Student: The target is a peroxiredoxin family protein from Limnobacter: MNQSMLMRTGRAMFMALSVVVLGACFSKQAPQMIFKTITGQTIAPADYQGQVMLVNFWATSCTTCVKEMPGIVDTYNTFKDQGFRTVAVAMSYDRPDYVLNFAETRKLPFDVALDLDGSIAKAYDDVKITPTSYLINRKGEIIKTYVGEPEFQALHGLIQQALAEKP

The starting design is this minibinder: DDFFKKLAGKYPEEEFYKEMLGEARKLIKKYRKNGDDLASEKTDKKYQKEYKEMFKKYKKKAQ

Tutor: All structures and binding outcomes here are computed, and none is measured.

Student: The first variant swaps L21I, A24R and Y51K. Binder L21 touches target I38 and L100, A24 meets target P96 and D97, and Y51 lies against target R95 and P96. What happens?

Tutor: Predicted affinity decreases sharply, and the model cannot place the binder reliably. Arginine may be too bulky for alanine's space, and lysine may be repelled by target R95, but the swaps cannot be judged separately.

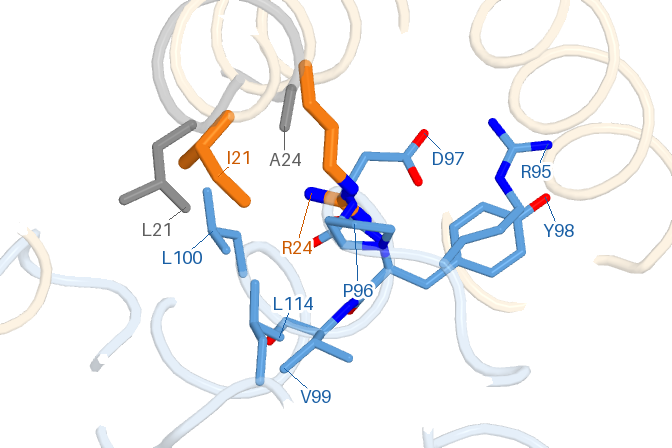
Binder swaps A24R and L21I are overlaid on the earlier pose near target P96, D97 and L100, with old side chains gray, new ones orange and the target blue. Dashes in these pictures mark polar contacts in a single prediction; the text goes by what most predictions agree on, which may be fewer bonds.

Student: What about E13K, K29R and A39R, where none of the old residues has a steady target contact?

Tutor: This ranks better and becomes the running best. The pose shifts: binder R29 forms a salt bridge with target E104, R39 rests against target Y98, and Y47 gains a hydrogen bond to target D97. K13 makes no lasting contact. Arginine suits both acids and aromatic rings, so either new arginine could help.

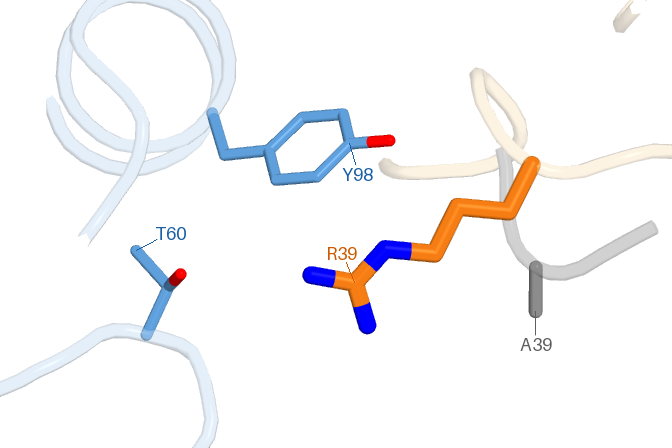
A39R appears beside target T60 and Y98, with the old binder overlaid on the new pose.

Student: Next come M20F and R29I. Binder M20 now has no steady contact, while R29 pairs with target E104.

Tutor: Predicted affinity increases greatly, making this the running best. I29 gives up the salt bridge, and F20 only grazes target P96. Elsewhere, binder D2 and the backbone of F3 gain hydrogen bonds to target S92. Phenylalanine might help seat the binder's N-terminus, though neither swap is tested alone.

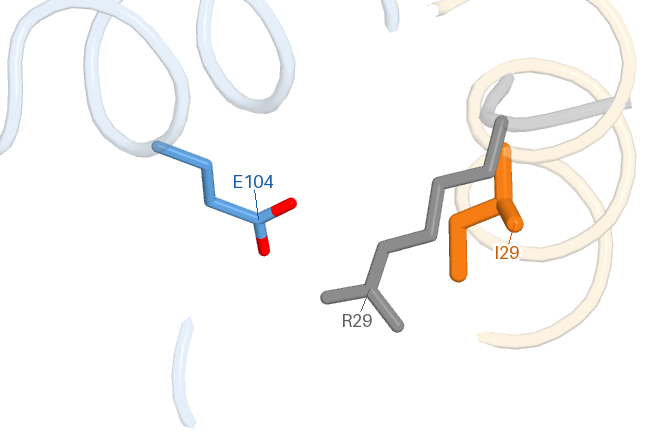
R29I is shown with target E104.

Student: And I28V with Q48D? Binder I28 touches target D97, L100 and N101, and Q48 hydrogen-bonds to target R95 and Y98.

Tutor: The pair is predicted to impair binding severely. V28 no longer reaches target L100, D48 loses glutamine's bonds, and the pose shifts, releasing target S92. Aspartate may be too short to replace glutamine here.

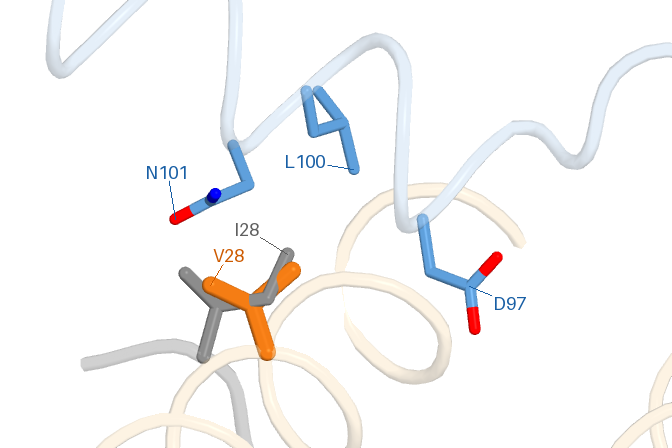
I28V is shown among target D97, L100 and N101.

Student: Suppose I28V comes with P12Q instead, in a binder loop where proline has no steady contact?

Tutor: That ranks far worse. Q12 brushes target K36, V28 again misses target L100, and the bonds to target S92 disappear. Removing proline may loosen the loop that positions the first helix, or valine may share the blame.

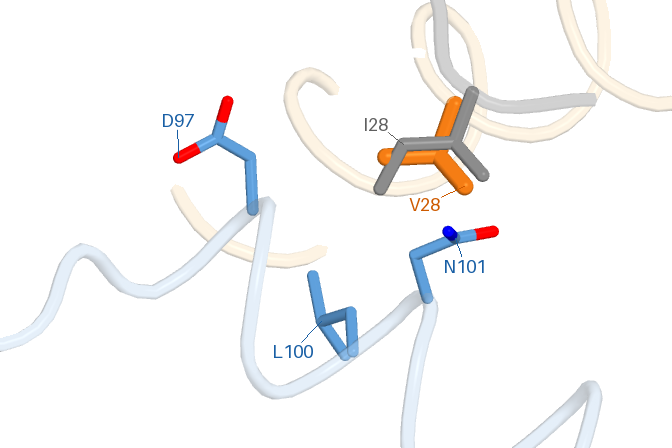
Target D97, L100 and N101 surround the I28V swap.

Student: How do D2S and L21Q fare? Binder D2 bonds to target S92, and L21 now sits against target L100 and L114.

Tutor: Predicted affinity decreases steeply, with no dependable pose. A polar glutamine probably suits those leucines poorly, and serine may not preserve aspartate's bond.

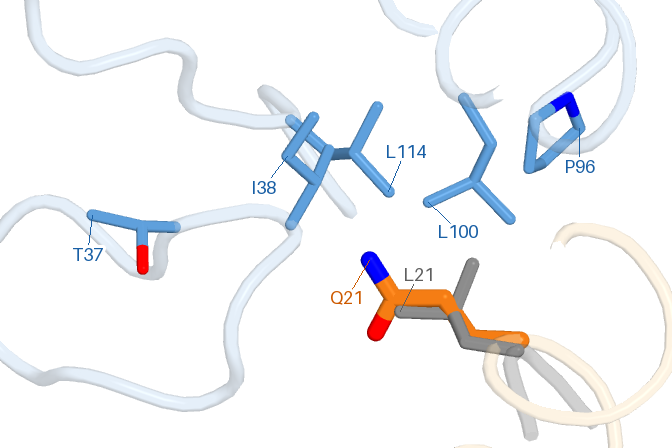
L21Q is overlaid on the earlier pose near target I38, L100 and L114.

Student: Then R32H, D36N and R39I? Binder R32 pairs with target E104 and touches T105, D36 grazes target N101, and R39 leans on target Y98.

Tutor: The variant ranks worse. H32 only skims target N101 and N36 makes no steady contact, while I39 touches target Y98 and N101. Histidine is shorter and mostly uncharged, so the lost salt bridge is a plausible cost.

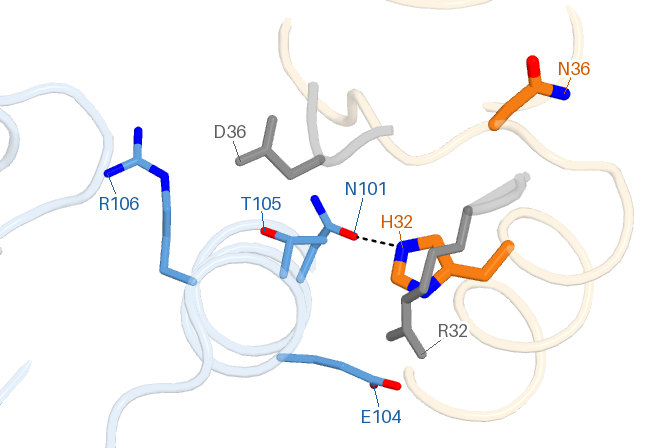
R32H and D36N are shown near target N101, E104 and T105.

Student: What of F3Y and Y11L? Besides its backbone bond to target S92, binder F3 touches target R95 and P96. Y11 contacts target D117.

Tutor: These are predicted to impair binding greatly. Y3 keeps only target R95, although L11 reaches both target L116 and D117. The added hydroxyl may displace the ring at position 3, pulling its backbone away from target S92.

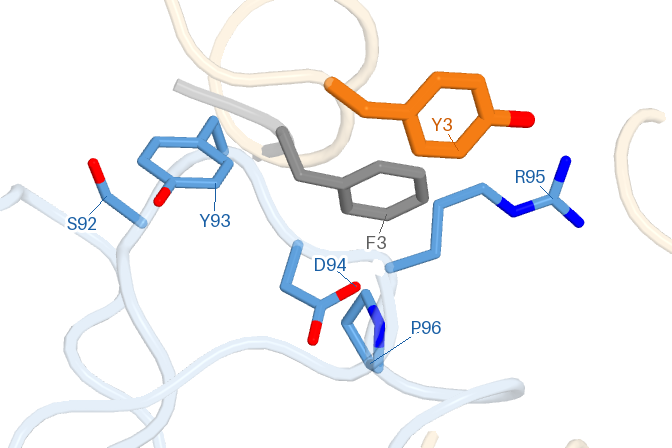
F3Y is shown beside the target stretch from S92 to P96.

Student: Now D1E, Y47E and Y51N. Binder D1 lightly touches target S92 and Y93, Y47 bonds to target D97, and Y51 lies against target R95 and D97.

Tutor: Predicted affinity decreases heavily, and the placement becomes uncertain. Glutamate at 47 would put a negative charge near target D97, while asparagine at 51 lacks a ring's broad surface. Either could be costly.

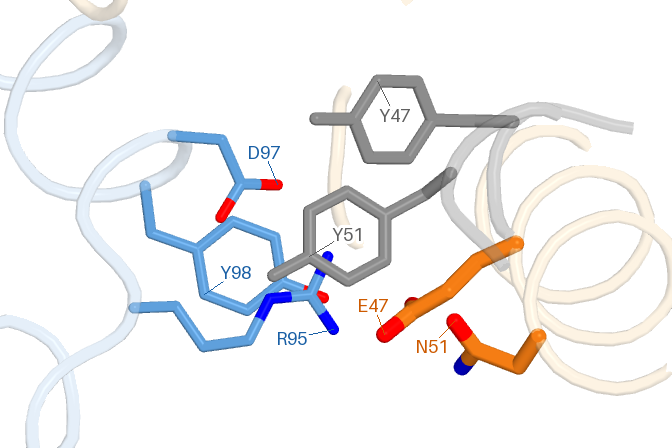
Y51N and Y47E are overlaid on the earlier pose beside target R95, D97 and Y98.

Student: What about E14A, K18A and D36S? Binder E14 forms a salt bridge with target K36, K18 touches target G40, and D36 grazes target N101.

Tutor: Together they rank much worse. A14 merely brushes target K36, the other two lose contact, and the pose shifts away from target S92. The charge pair may help hold the binder in register.

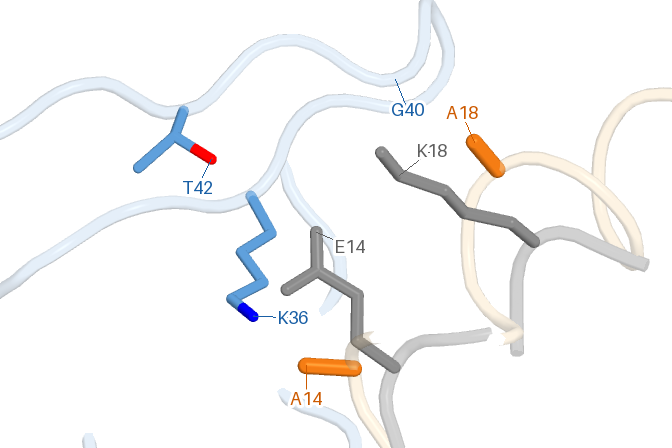
E14A and K18A appear with target K36, G40 and T42.

Student: And F20I, L38A and R39I? Binder F20 grazes target P96, L38 touches target Y98 and N101, and R39 also meets target Y98.

Tutor: Predicted affinity decreases by a wide margin. I20 and A38 have no steady contacts, I39 only skims target N101, and binder F3 loses its backbone bond. The loop no longer covers target Y98, probably because its side chains are now too short.

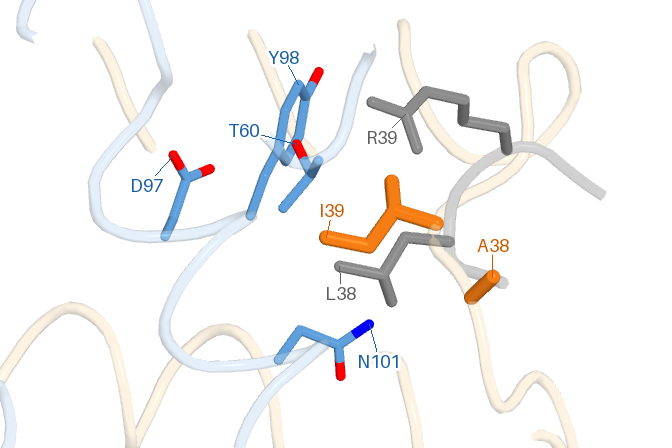
R39I and L38A are shown near target Y98 and N101.

Student: Next are D2A, F3L and R32F. Binder D2 and F3 hold target S92, while R32 pairs with target E104.

Tutor: This ranks far worse. The binder adopts a different pose, with A2 and L3 off the target and F32 against target K36, T37, L114 and L116. Removing anchors at separate sites probably undoes the original arrangement, and the new contacts do not compensate.

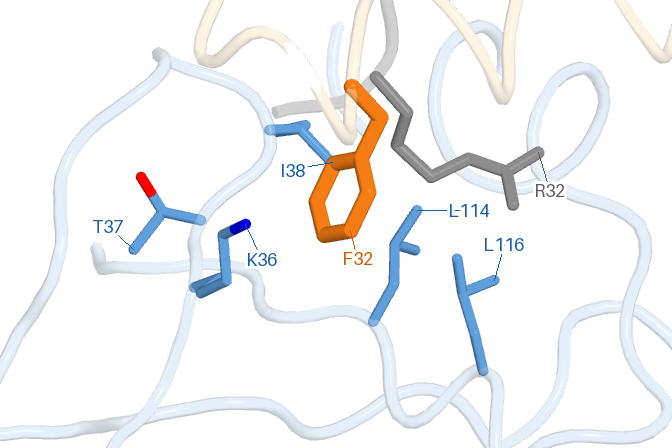
R32F appears near target K36, L114 and L116, with the old binder overlaid on the new pose.

Student: How about Y47F and Y51F? Binder Y47 hydrogen-bonds to target D97, and Y51 touches target R95 and D97.

Tutor: They are predicted to impair binding badly, leaving no trustworthy pose. Only the hydroxyls are removed, so at least one seems important. Y47's bond makes it the likelier candidate.

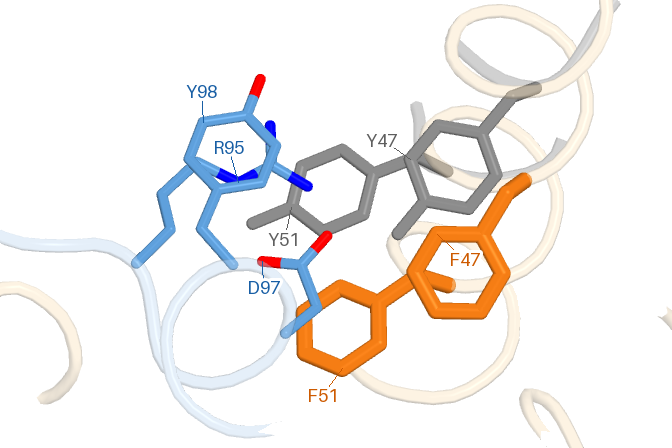
Y47F and Y51F are shown with target R95, D97 and Y98.

Student: What do D1L and Y11H do? Binder D1 brushes target S92 and Y93, and Y11 touches target D117.

Tutor: Predicted affinity decreases markedly. Neither new residue keeps a steady contact, and binder D2 and F3 let go of target S92. Both swaps flank the first helix, so either might unsettle it.

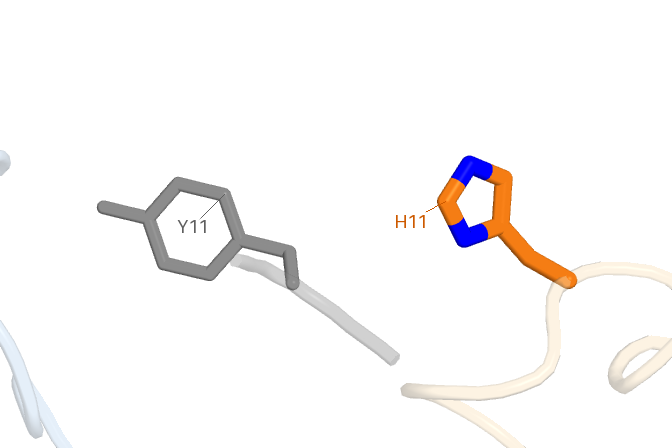
Y11H is shown with the old binder overlaid on the new pose and no target residue close enough to draw.

Student: Then D2F, F3A and Y51W, changing the binder residues that hold target S92 and the tyrosine against target R95 and D97?

Tutor: The result ranks far worse. W51 touches target R95, P96 and D97, but F2 and A3 make no lasting contact. Losing the N-terminal grip probably outweighs anything the larger ring offers.

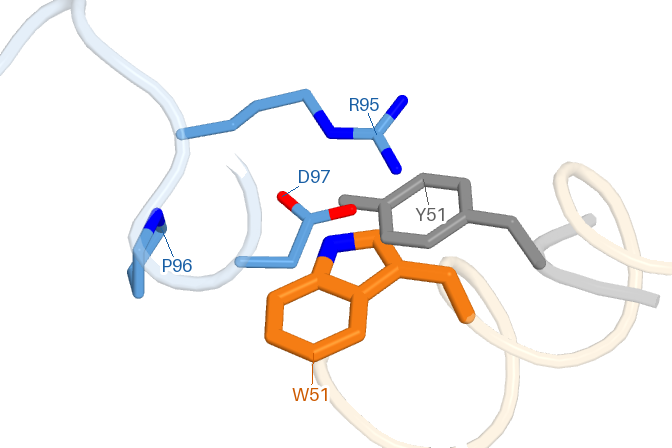
Y51W is shown against target R95, P96 and D97.

Student: And A24G with L38M? Binder A24 sits against target D97, and L38 against target Y98 and N101.

Tutor: Predicted affinity decreases drastically, and no pose is convincing. Glycine removes a methyl group and tends to destabilize helices, while flexible methionine may fit less snugly than leucine.

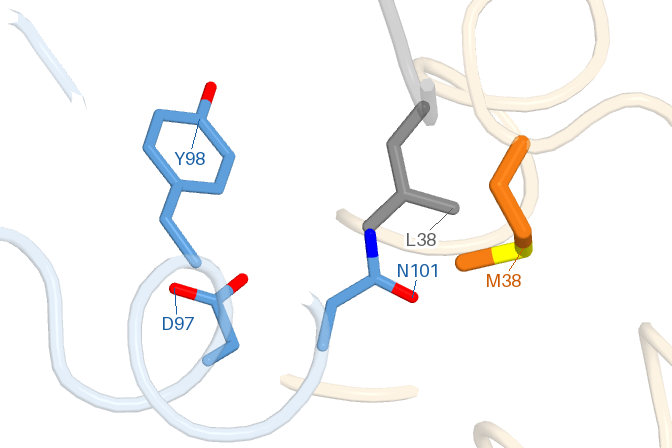
L38M is shown near target D97, Y98 and N101.

Student: What about D1Y and R39H? Binder D1 skims target S92 and Y93, and R39 rests on target Y98.

Tutor: These rank much worse. Y1 settles against target Y93, but the bonds to target S92 vanish and H39 has no steady contact. Histidine may lack the reach for target Y98, and tyrosine may pull the N-terminus out of position.

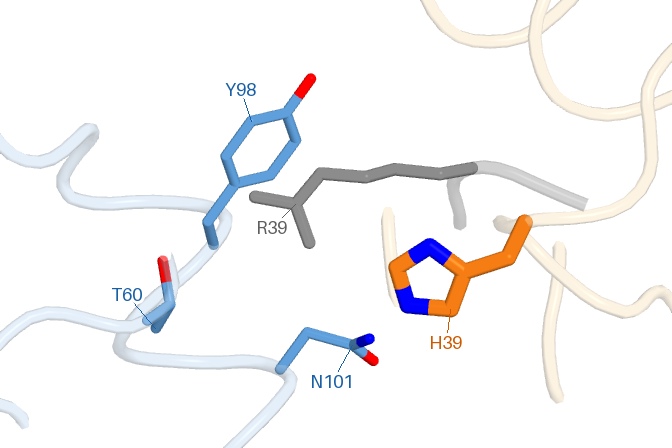
R39H is shown with target T60, Y98 and N101.

Student: How do I28V, I29R and L38I fare? Binder I28 touches target D97, L100 and N101, I29 has no steady contact, and L38 meets target Y98 and N101.

Tutor: They are predicted to improve binding, and this becomes the running best. R29 regains its salt bridge with target E104, while binder R25 loses its own. I38 keeps leucine's partners, and V28 again lacks target L100. Valine is thus tolerated in this combination, so its earlier partner swaps may have caused those setbacks. The restored arginine could help, but no swap is isolated.

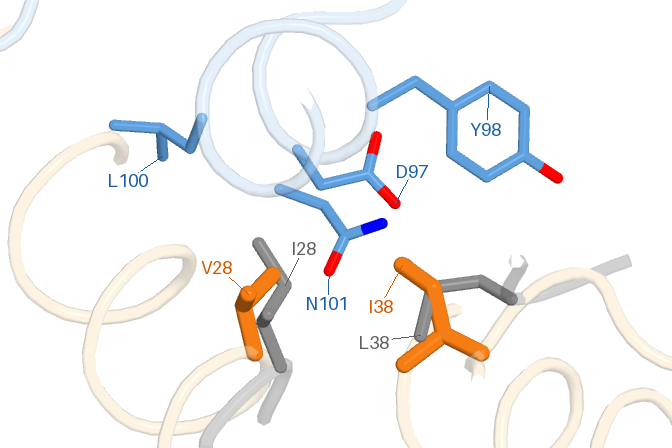
I28V and L38I are shown among target D97, Y98, L100 and N101.

Student: Which design is best overall?

Tutor: That last variant, which ranks far better than the start and has a confidently predicted interface. It carries E13K, M20F, I28V, K29R, L38I and A39R: DDFFKKLAGKYPKEEFYKEFLGEARKLVRKYRKNGDDIRSEKTDKKYQKEYKEMFKKYKKKAQ

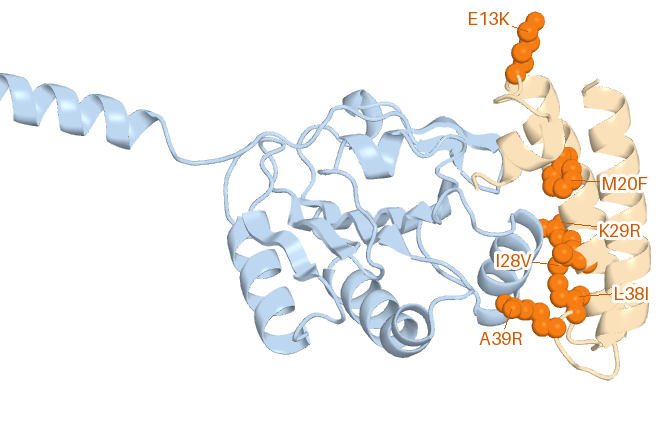
The final complex shows the target in pale blue, the binder in pale orange and side chains that differ from the start as orange spheres.

Student: So what does this target want from a binder?

Tutor: The predictions favor a close fit along target S92 to E104. Binder D2 and F3 hold target S92, a grip lost in many poorly ranked variants. Nonpolar F3, F4, F20 and L21 gather around target P96, with L21 also reaching target L114. Small A24 and branched V28 fit against target D97.

Around target R95, D97 and Y98, the favored side chains offer hydrogen bonds or rings: binder Y47, Q48 and Y51. A branched residue at binder 38 and arginine at 39 cover target Y98. Charges pair at the edges, binder R29 and R32 with target E104, and binder E14 with target K36.

The predictions argue against disturbing the N-terminus, removing both tyrosine hydroxyls, making position 21 polar, putting arginine or glycine at 24, or shortening the side chains on target Y98. Because the swaps come in groups, each single-position preference remains an inference.